Target, a DUF4116 domain-containing protein from Clostridioides: MQHEINLKRVSENGLYLKEVKEQTEDICLESVRQNGVYLYFVKNQTDDICREALKSNASAIYFIDSKKIDEYIEKFNIRELKATDTNKGVIAVKENGEWLFSLDCQKNISKDEFIDMIYNMDNVNKQIYTDFIENLG

Starting minibinder: MSEKERRKKREKREAEQDFAHQFMDIIKEGRNGSSTLTAEDVKDKIDAVYDRVKARLAEVDAQ

A model of the two together, with the target as the first chain:
């Protein structure tokens, strides 16, 4: 069956979602769970697909339908640290009581992993990132 | 899993990360207020990156 073939290919690499003509919800979910930014390729965004995309990569917020974006910002407590010449951008999302972080549009990491990455940064003002974490509450 | 299979898996992961990087660069450029890129220009750029990465993945599979 074409559905089974599509699901297998997307499970092997979520990028194949771009080539799927009949996007069922389970195929879309499989793709965005691998990386939420693949939401860009989803033709019909359901609440479950958007939720799983944000859980995988908070930077998926950039691809949520503009009519729904304010709802998702409030629902997931989306917070943004804008990129500048001296810092990378960060999108934070709160899922099931836990903060997850998309640093420089990368897949989400935990708060502990984020702190570890900040600690290991060279030649950067780390206070910008630690202030961001402290202001989340 | 064999050494060859591990290497292929690593190379595929690298290609996927490269796609994600270039893809997000295009999205950021398209959202730039001073950009002259149309939605069609953005789509064409994304299609081009996708095609290159797809070819790279196929090349890795052929090894």
């Amino acid at each position: 069956m074409q559905h089974e073939i599509n699901l297998k290919r997307v499970s092997e690499n979520g990028l194949y979602l771009k080539e799927v003509k009949e996007q069922t919800e389970d195929i879309c979910l499989e793709s965005v769970r691998q990386n939420g930014v693949y939401l860009y390729f989803v033709k019909n965004q359901t609440d479950d697909i958007c939720r799983e995309a944000l859980k995988s990569n908070a930077s998926a917020i950039y691809f949520i339908d503009s009519k729904k974006i304010d709802e998702y910002i409030e629902k997931f407590n989306i917070r943004e640290l804008k990129a500048t010449d001296t810092n990378k951008g960060v999108i934070a999302v709160k899922e099931n009581g836990e903060w997850l972080f998309s640093l420089d549009c990368q897949k989400n990491i935990s708060k502990d992993e984020f702190i570890d990455m900040i600690y290991n940064m060279d030649n950067v003002n780390k206070q910008i990132y630690t202030d961001f974490i402290e202001n989340l509450g | 899993m064999s050494e060859k299979e591990r290497r292929k898996k690593r190379e595929k992961r690298e290609a996927e990360q490269d796609f994600a990087h270039q893809f997000m660069d295009i999205i950021k450029e398209g959202r730039n207020g001073s950009s002259t890129l149309t939605a069609e220009d953005v789509k064409d750029k994304i299609d081009a990156v996708y095609d290159r990465v797809k070819a790279r993945l196929a090349e890795v599979d052929a090894q």

Binding was never measured; all structures and outcomes here were computed predictions.

With the starting design as the reference, F19T/Y50M sharply lowered predicted affinity. Binder F19, on helix 1, had rested against target L15, Y38 and F41, while binder Y50, on helix 2, had lain against target L15, K18 and E19 and hydrogen-bonded to E19. The variant could not be placed reliably, suggesting that at least one ring anchored the interface.

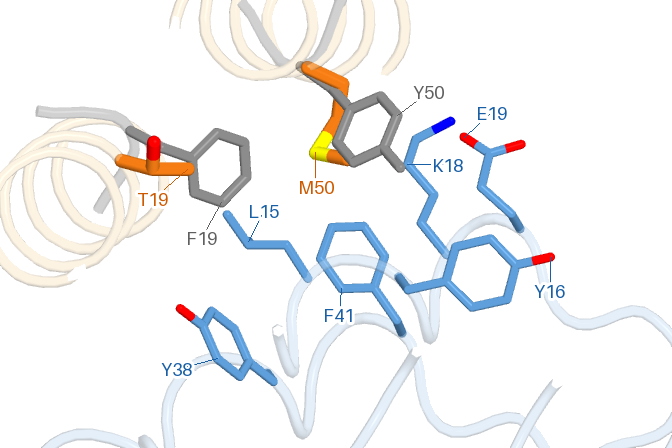
F19T/Y50M near target L15, K18, E19, Y38 and F41, with old side chains gray, new ones orange and target residues blue. Here and below, any dashes link polar atoms that lie close in one sampled model; the text goes by what most predictions agree on, which may be fewer bonds.

The H21Y/M24Q variant was assessed next, and its modelled binding was much weaker than the reference's. On binder helix 1, H21 had only grazed target Q106, whereas M24 had sat against target F63 and C105. No dependable complex emerged. A polar amide may have suited that nonpolar patch poorly, but the mutations were not tested separately.

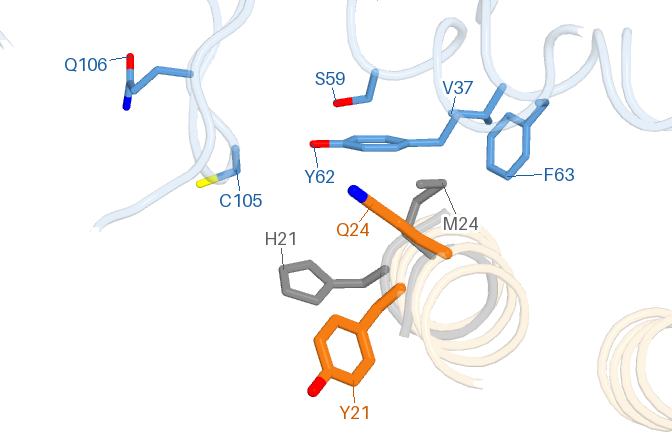
H21Y/M24Q near target F63, C105 and Q106.

Prediction placed N32K/K54M far above the reference, and it became the new reference. Binder loop position 32 made no lasting contact either way. On helix 2, K54 had formed a salt bridge with target E19; M54 merely brushed target N13 and L15, while binder Y50 gained a hydrogen bond to the target L15 backbone. Better seating of Y50 may have helped, though the contacts hardly explained so large a gain.

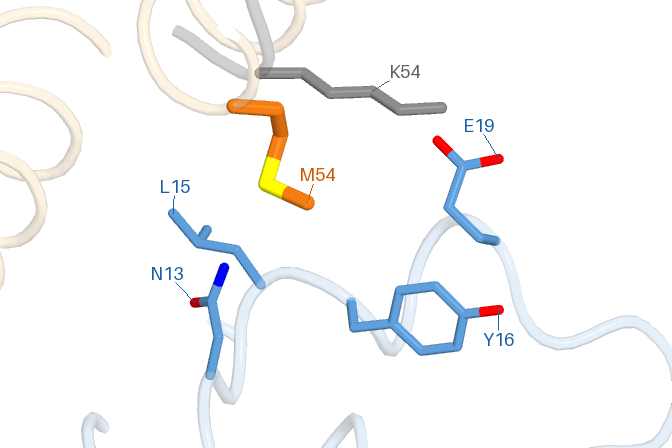
K54M near target N13, L15, Y16 and E19.

With F19L/L57I on the binder, expected affinity decreased. Binder L19 kept target L15 but lost Y38 and F41, and binder F23 slid from target V37 and Y40 to F41. Position 57, on binder helix 2, skimmed target N13 and L15 as before, so the missing ring at 19 seemed the likelier cause.

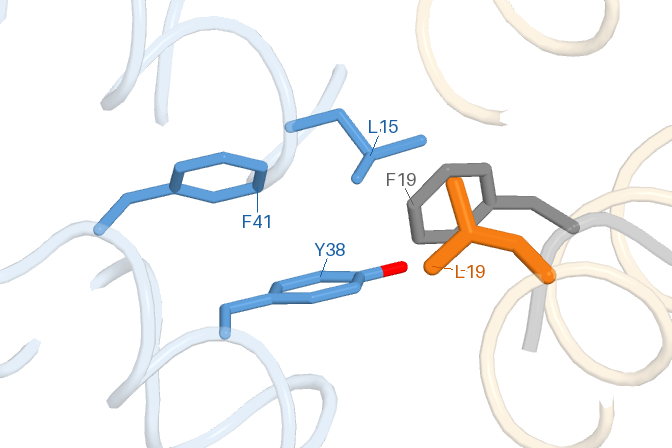
F19L near target L15, Y38 and F41.

Predicted binding with F19R/M54W worsened greatly, and the binder's position became uncertain. Arginine brought a charge to the site facing target L15, Y38 and F41, a probable mismatch with that hydrophobic surface. Tryptophan also added bulk where binder M54 had made only light contact.

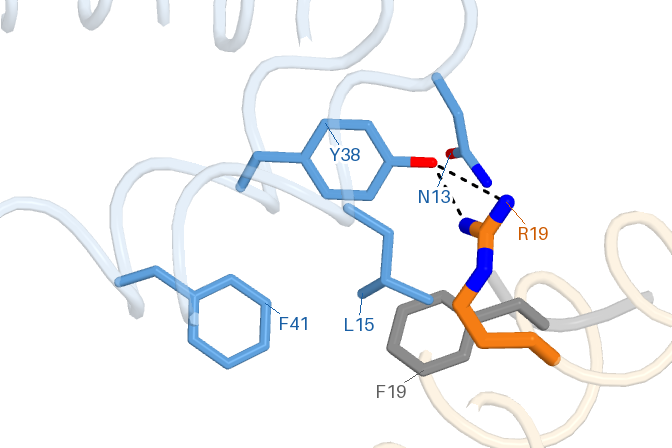
F19R near target L15, Y38 and F41.

Our model estimated that E16H/Y50M greatly diminished binding. On binder helix 1, E16 had skirted target E12, N13 and Y38; in a shifted pose, H16 hydrogen-bonded to target K18 and E19. Binder M50 touched target K18 and F41 but lacked the tyrosine's hydrogen bonds. The salt bridge from binder D47 to target K18 also broke, and binder M24 left target C105. The new contacts apparently could not replace the old.

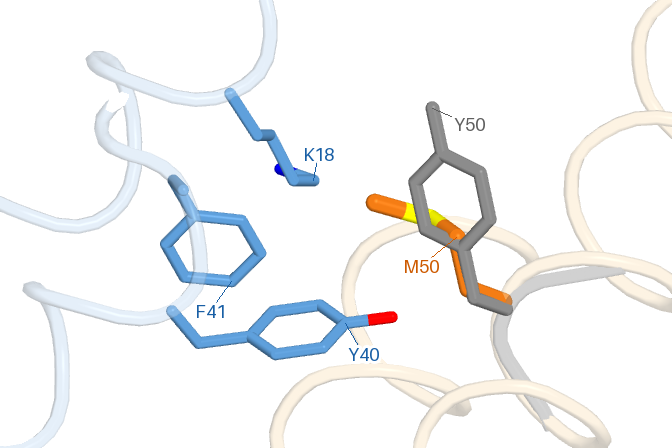
Y50M near target K18, Y40 and F41, with the old binder overlaid on the new pose.

K12I/F23I ranked far below the reference in predicted binding. On binder helix 1, F23 had spanned target V37, Y40 and F63, but I23 reached only F63. Binder position 12 lost just a glancing contact with target E12. The shorter, branched side chain at 23 probably could not cover the surface that the flat ring had.

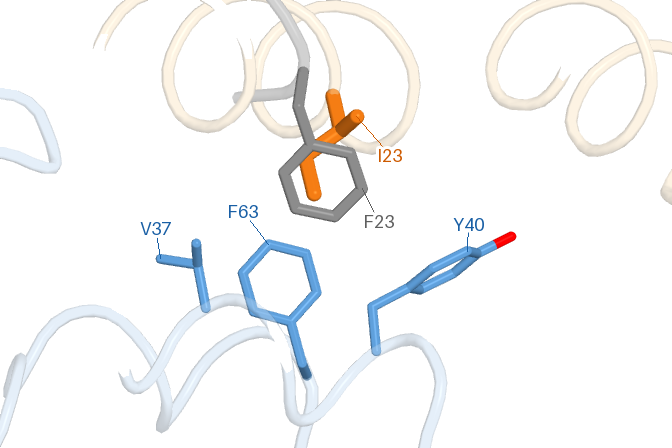
F23I near target V37, Y40 and F63.

Against the reference, E16W/R31L lowered computed affinity steeply, leaving no trustworthy pose. Both sites lay on binder helix 1: E16 had been at the fringe of target E12, N13 and Y38, and R31 had leaned on target Y62. Either crowding by tryptophan or loss of the long arginine could have been responsible.

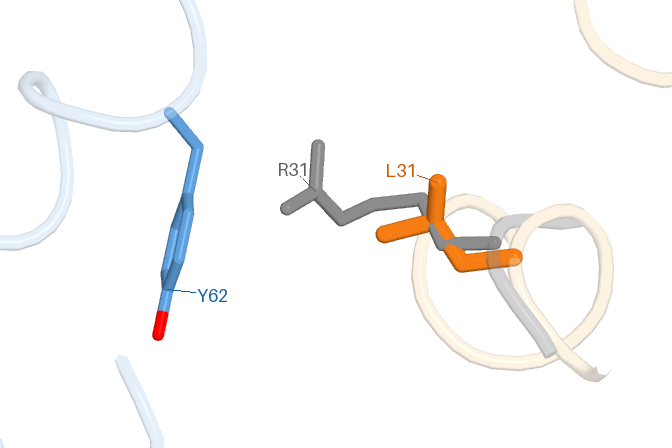
R31L near target Y62, with the variant overlaid on the earlier design's pose.

For the K43P/V60I variant, predicted binding was weaker than the reference's. Neither site on binder helix 2 had held a steady contact, and afterwards only P43 lightly met target Y40. The contacts did not explain the loss, although proline, lacking a backbone NH, may have disturbed the helix.

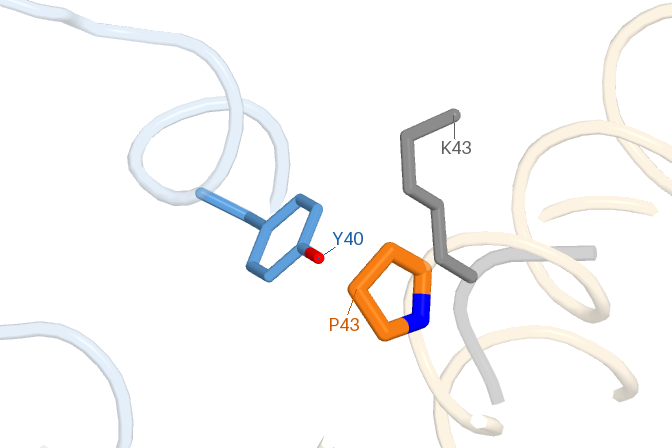
K43P near target Y40.

Modelling put F19T/D47W far below the reference. Binder T19 no longer engaged the target, and binder F23 again moved from target V37 and Y40 to F41. On binder helix 2, W47 traded the aspartate's salt bridge for packing against target K18, Y40 and F41. This added surface apparently did not make up for the lost ring and charge pair.

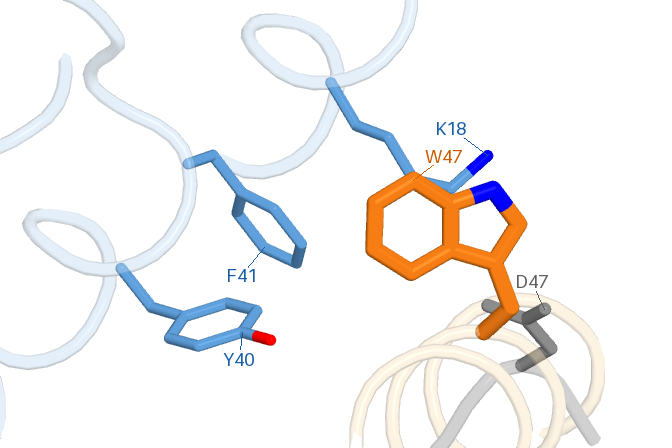
D47W near target K18, Y40 and F41.

With I27V/R31L on the binder, predicted affinity roughly matched the reference, which was retained. On binder helix 1, the smaller V27 kept target F63 but lost Y40, and L31 lay against target Y62 as arginine had. Aliphatic packing seemed sufficient at both sites, which pointed to E16W as the likelier problem in E16W/R31L.

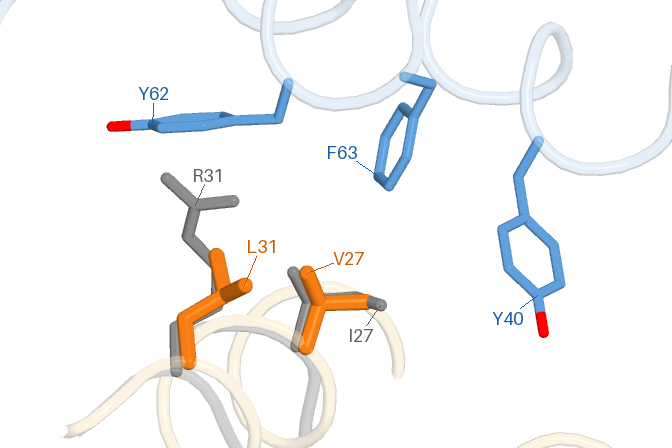
I27V/R31L near target Y40, Y62 and F63.

Computed binding with R31Y/I46R worsened severely, and no reliable arrangement was found. Binder I46, on helix 2, had contacted target Y40, and binder R31 had contacted target Y62. Since position 31 had accepted leucine, a long, charged residue at the nonpolar site 46 was the stronger suspect, though tyrosine at 31 could not be cleared.

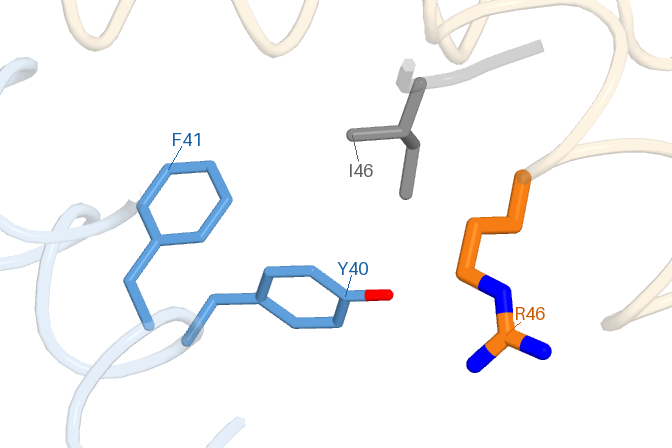
I46R near target Y40 and F41, with the variant overlaid on the earlier design's pose.

Our model estimated that A20L/L57F boosted binding, and both mutations were carried forward. On binder helix 1, A20 had scarcely reached target N35, whereas L20 settled against target Y38. Binder F57 turned a marginal contact into packing on target N13 and Y16. Binder E16 gained hydrogen bonds to target N13 and Y38, although binder F19 lost target Y38 and binder Y50 lost its hydrogen bond to target E19. The larger hydrophobic residues plausibly filled spare room beside the target's tyrosines.

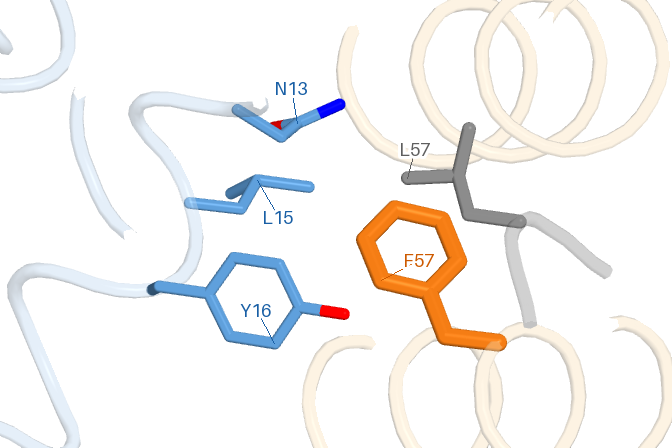
L57F near target N13, L15 and Y16.

Relative to that reference, K28N/D44E raised predicted affinity and was adopted in turn. On binder helix 1, K28 had formed a salt bridge with target D104 and touched C105; N28 instead met target A83 and hydrogen-bonded to the G89 backbone. Target D104 gained a hydrogen bond with binder H21 and packing with M24, despite the like charge of binder D25 nearby. Binder position 44, on helix 2, had no steady contact, so the rearrangement around 28 was the likelier source of the gain.

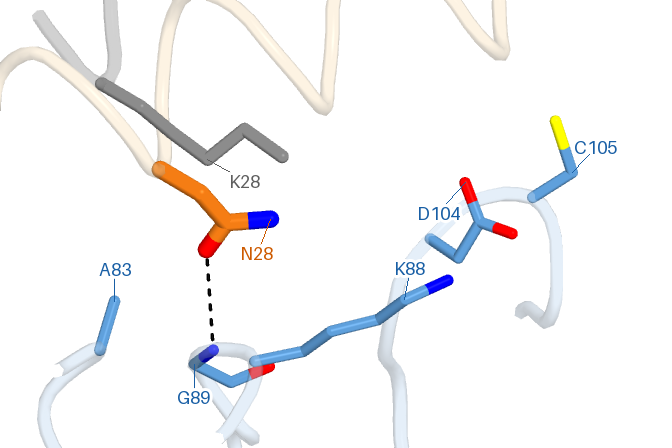
K28N near target A83, G89, D104 and C105.

The M24T/K32Y variant was predicted to bind more weakly than the reference. Binder T24 kept target D104 but lost Y62. Binder K32 had by now come to rest on target A83 and T84, with a salt bridge to D85; tyrosine preserved only the packing. The hydrogen bonds from binder H21 and N28 also disappeared, so either mutation could have loosened this end of the interface.

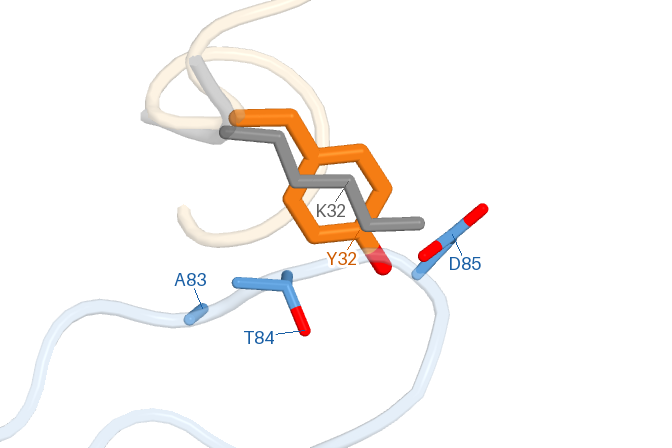
K32Y near target A83, T84 and D85.

Prediction placed R13E/N28Y about level with the reference, which stayed unchanged. On binder helix 1, position 13 lost faint contacts with target E12 and N13. Binder Y28 spread over target Y62, A83, K88, G89 and D104 and hydrogen-bonded to the backbones of the last two. The contacts did not explain why this wider footprint brought no net gain.

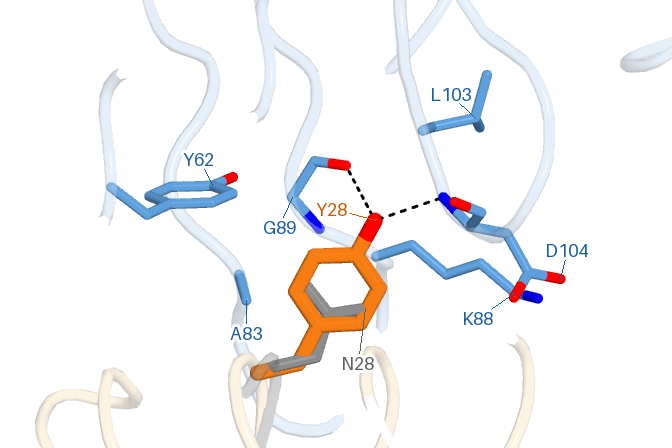
N28Y near target Y62, A83, K88, G89 and D104.

The best design overall carried A20L/K28N/N32K/D44E/K54M/L57F, had a confidently modelled interface and was predicted to bind far better than the start.

Final sequence: MSEKERRKKREKREAEQDFLHQFMDIINEGRKGSSTLTAEDVKEKIDAVYDRVMARFAEVDAQ

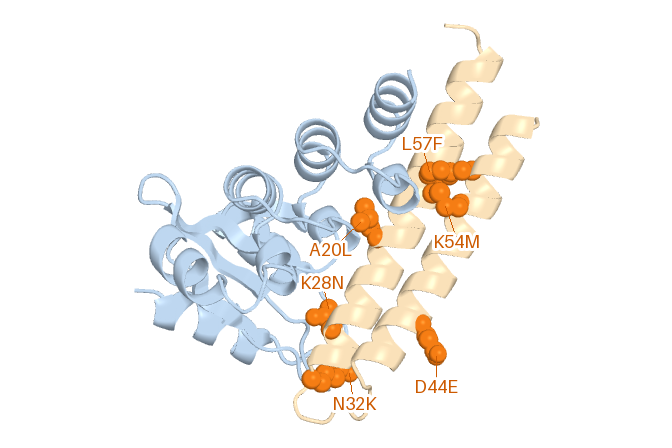
The whole final complex, with the target pale blue, the binder pale orange and side chains that differ from the start as orange spheres.

The predictions favored an aromatic core on the binder: F19 against target L15 and F41, F23 across target V37, Y40 and F63, and Y50 beside target K18 and E19, hydrogen-bonded to the L15 backbone. Around it they favored hydrophobic side chains at binder positions 20, 24, 27, 46, 54 and 57, mostly facing the target's aromatic rings. At the edges, the preferred design paired binder E16 with target N13 and Y38, binder H21 with target D104, and binder K32 with target D85. Either asparagine or tyrosine at binder position 28 could hydrogen-bond to the target backbone.

Because mutations came in pairs, individual roles remained inferences. The predictions disfavored variants that removed a ring at binder position 19, 23 or 50, put a polar residue at 24, or introduced arginine at 46, a ring at 16 or proline in helix 2. Extra contacts elsewhere did not rescue any variant that had lost a core ring.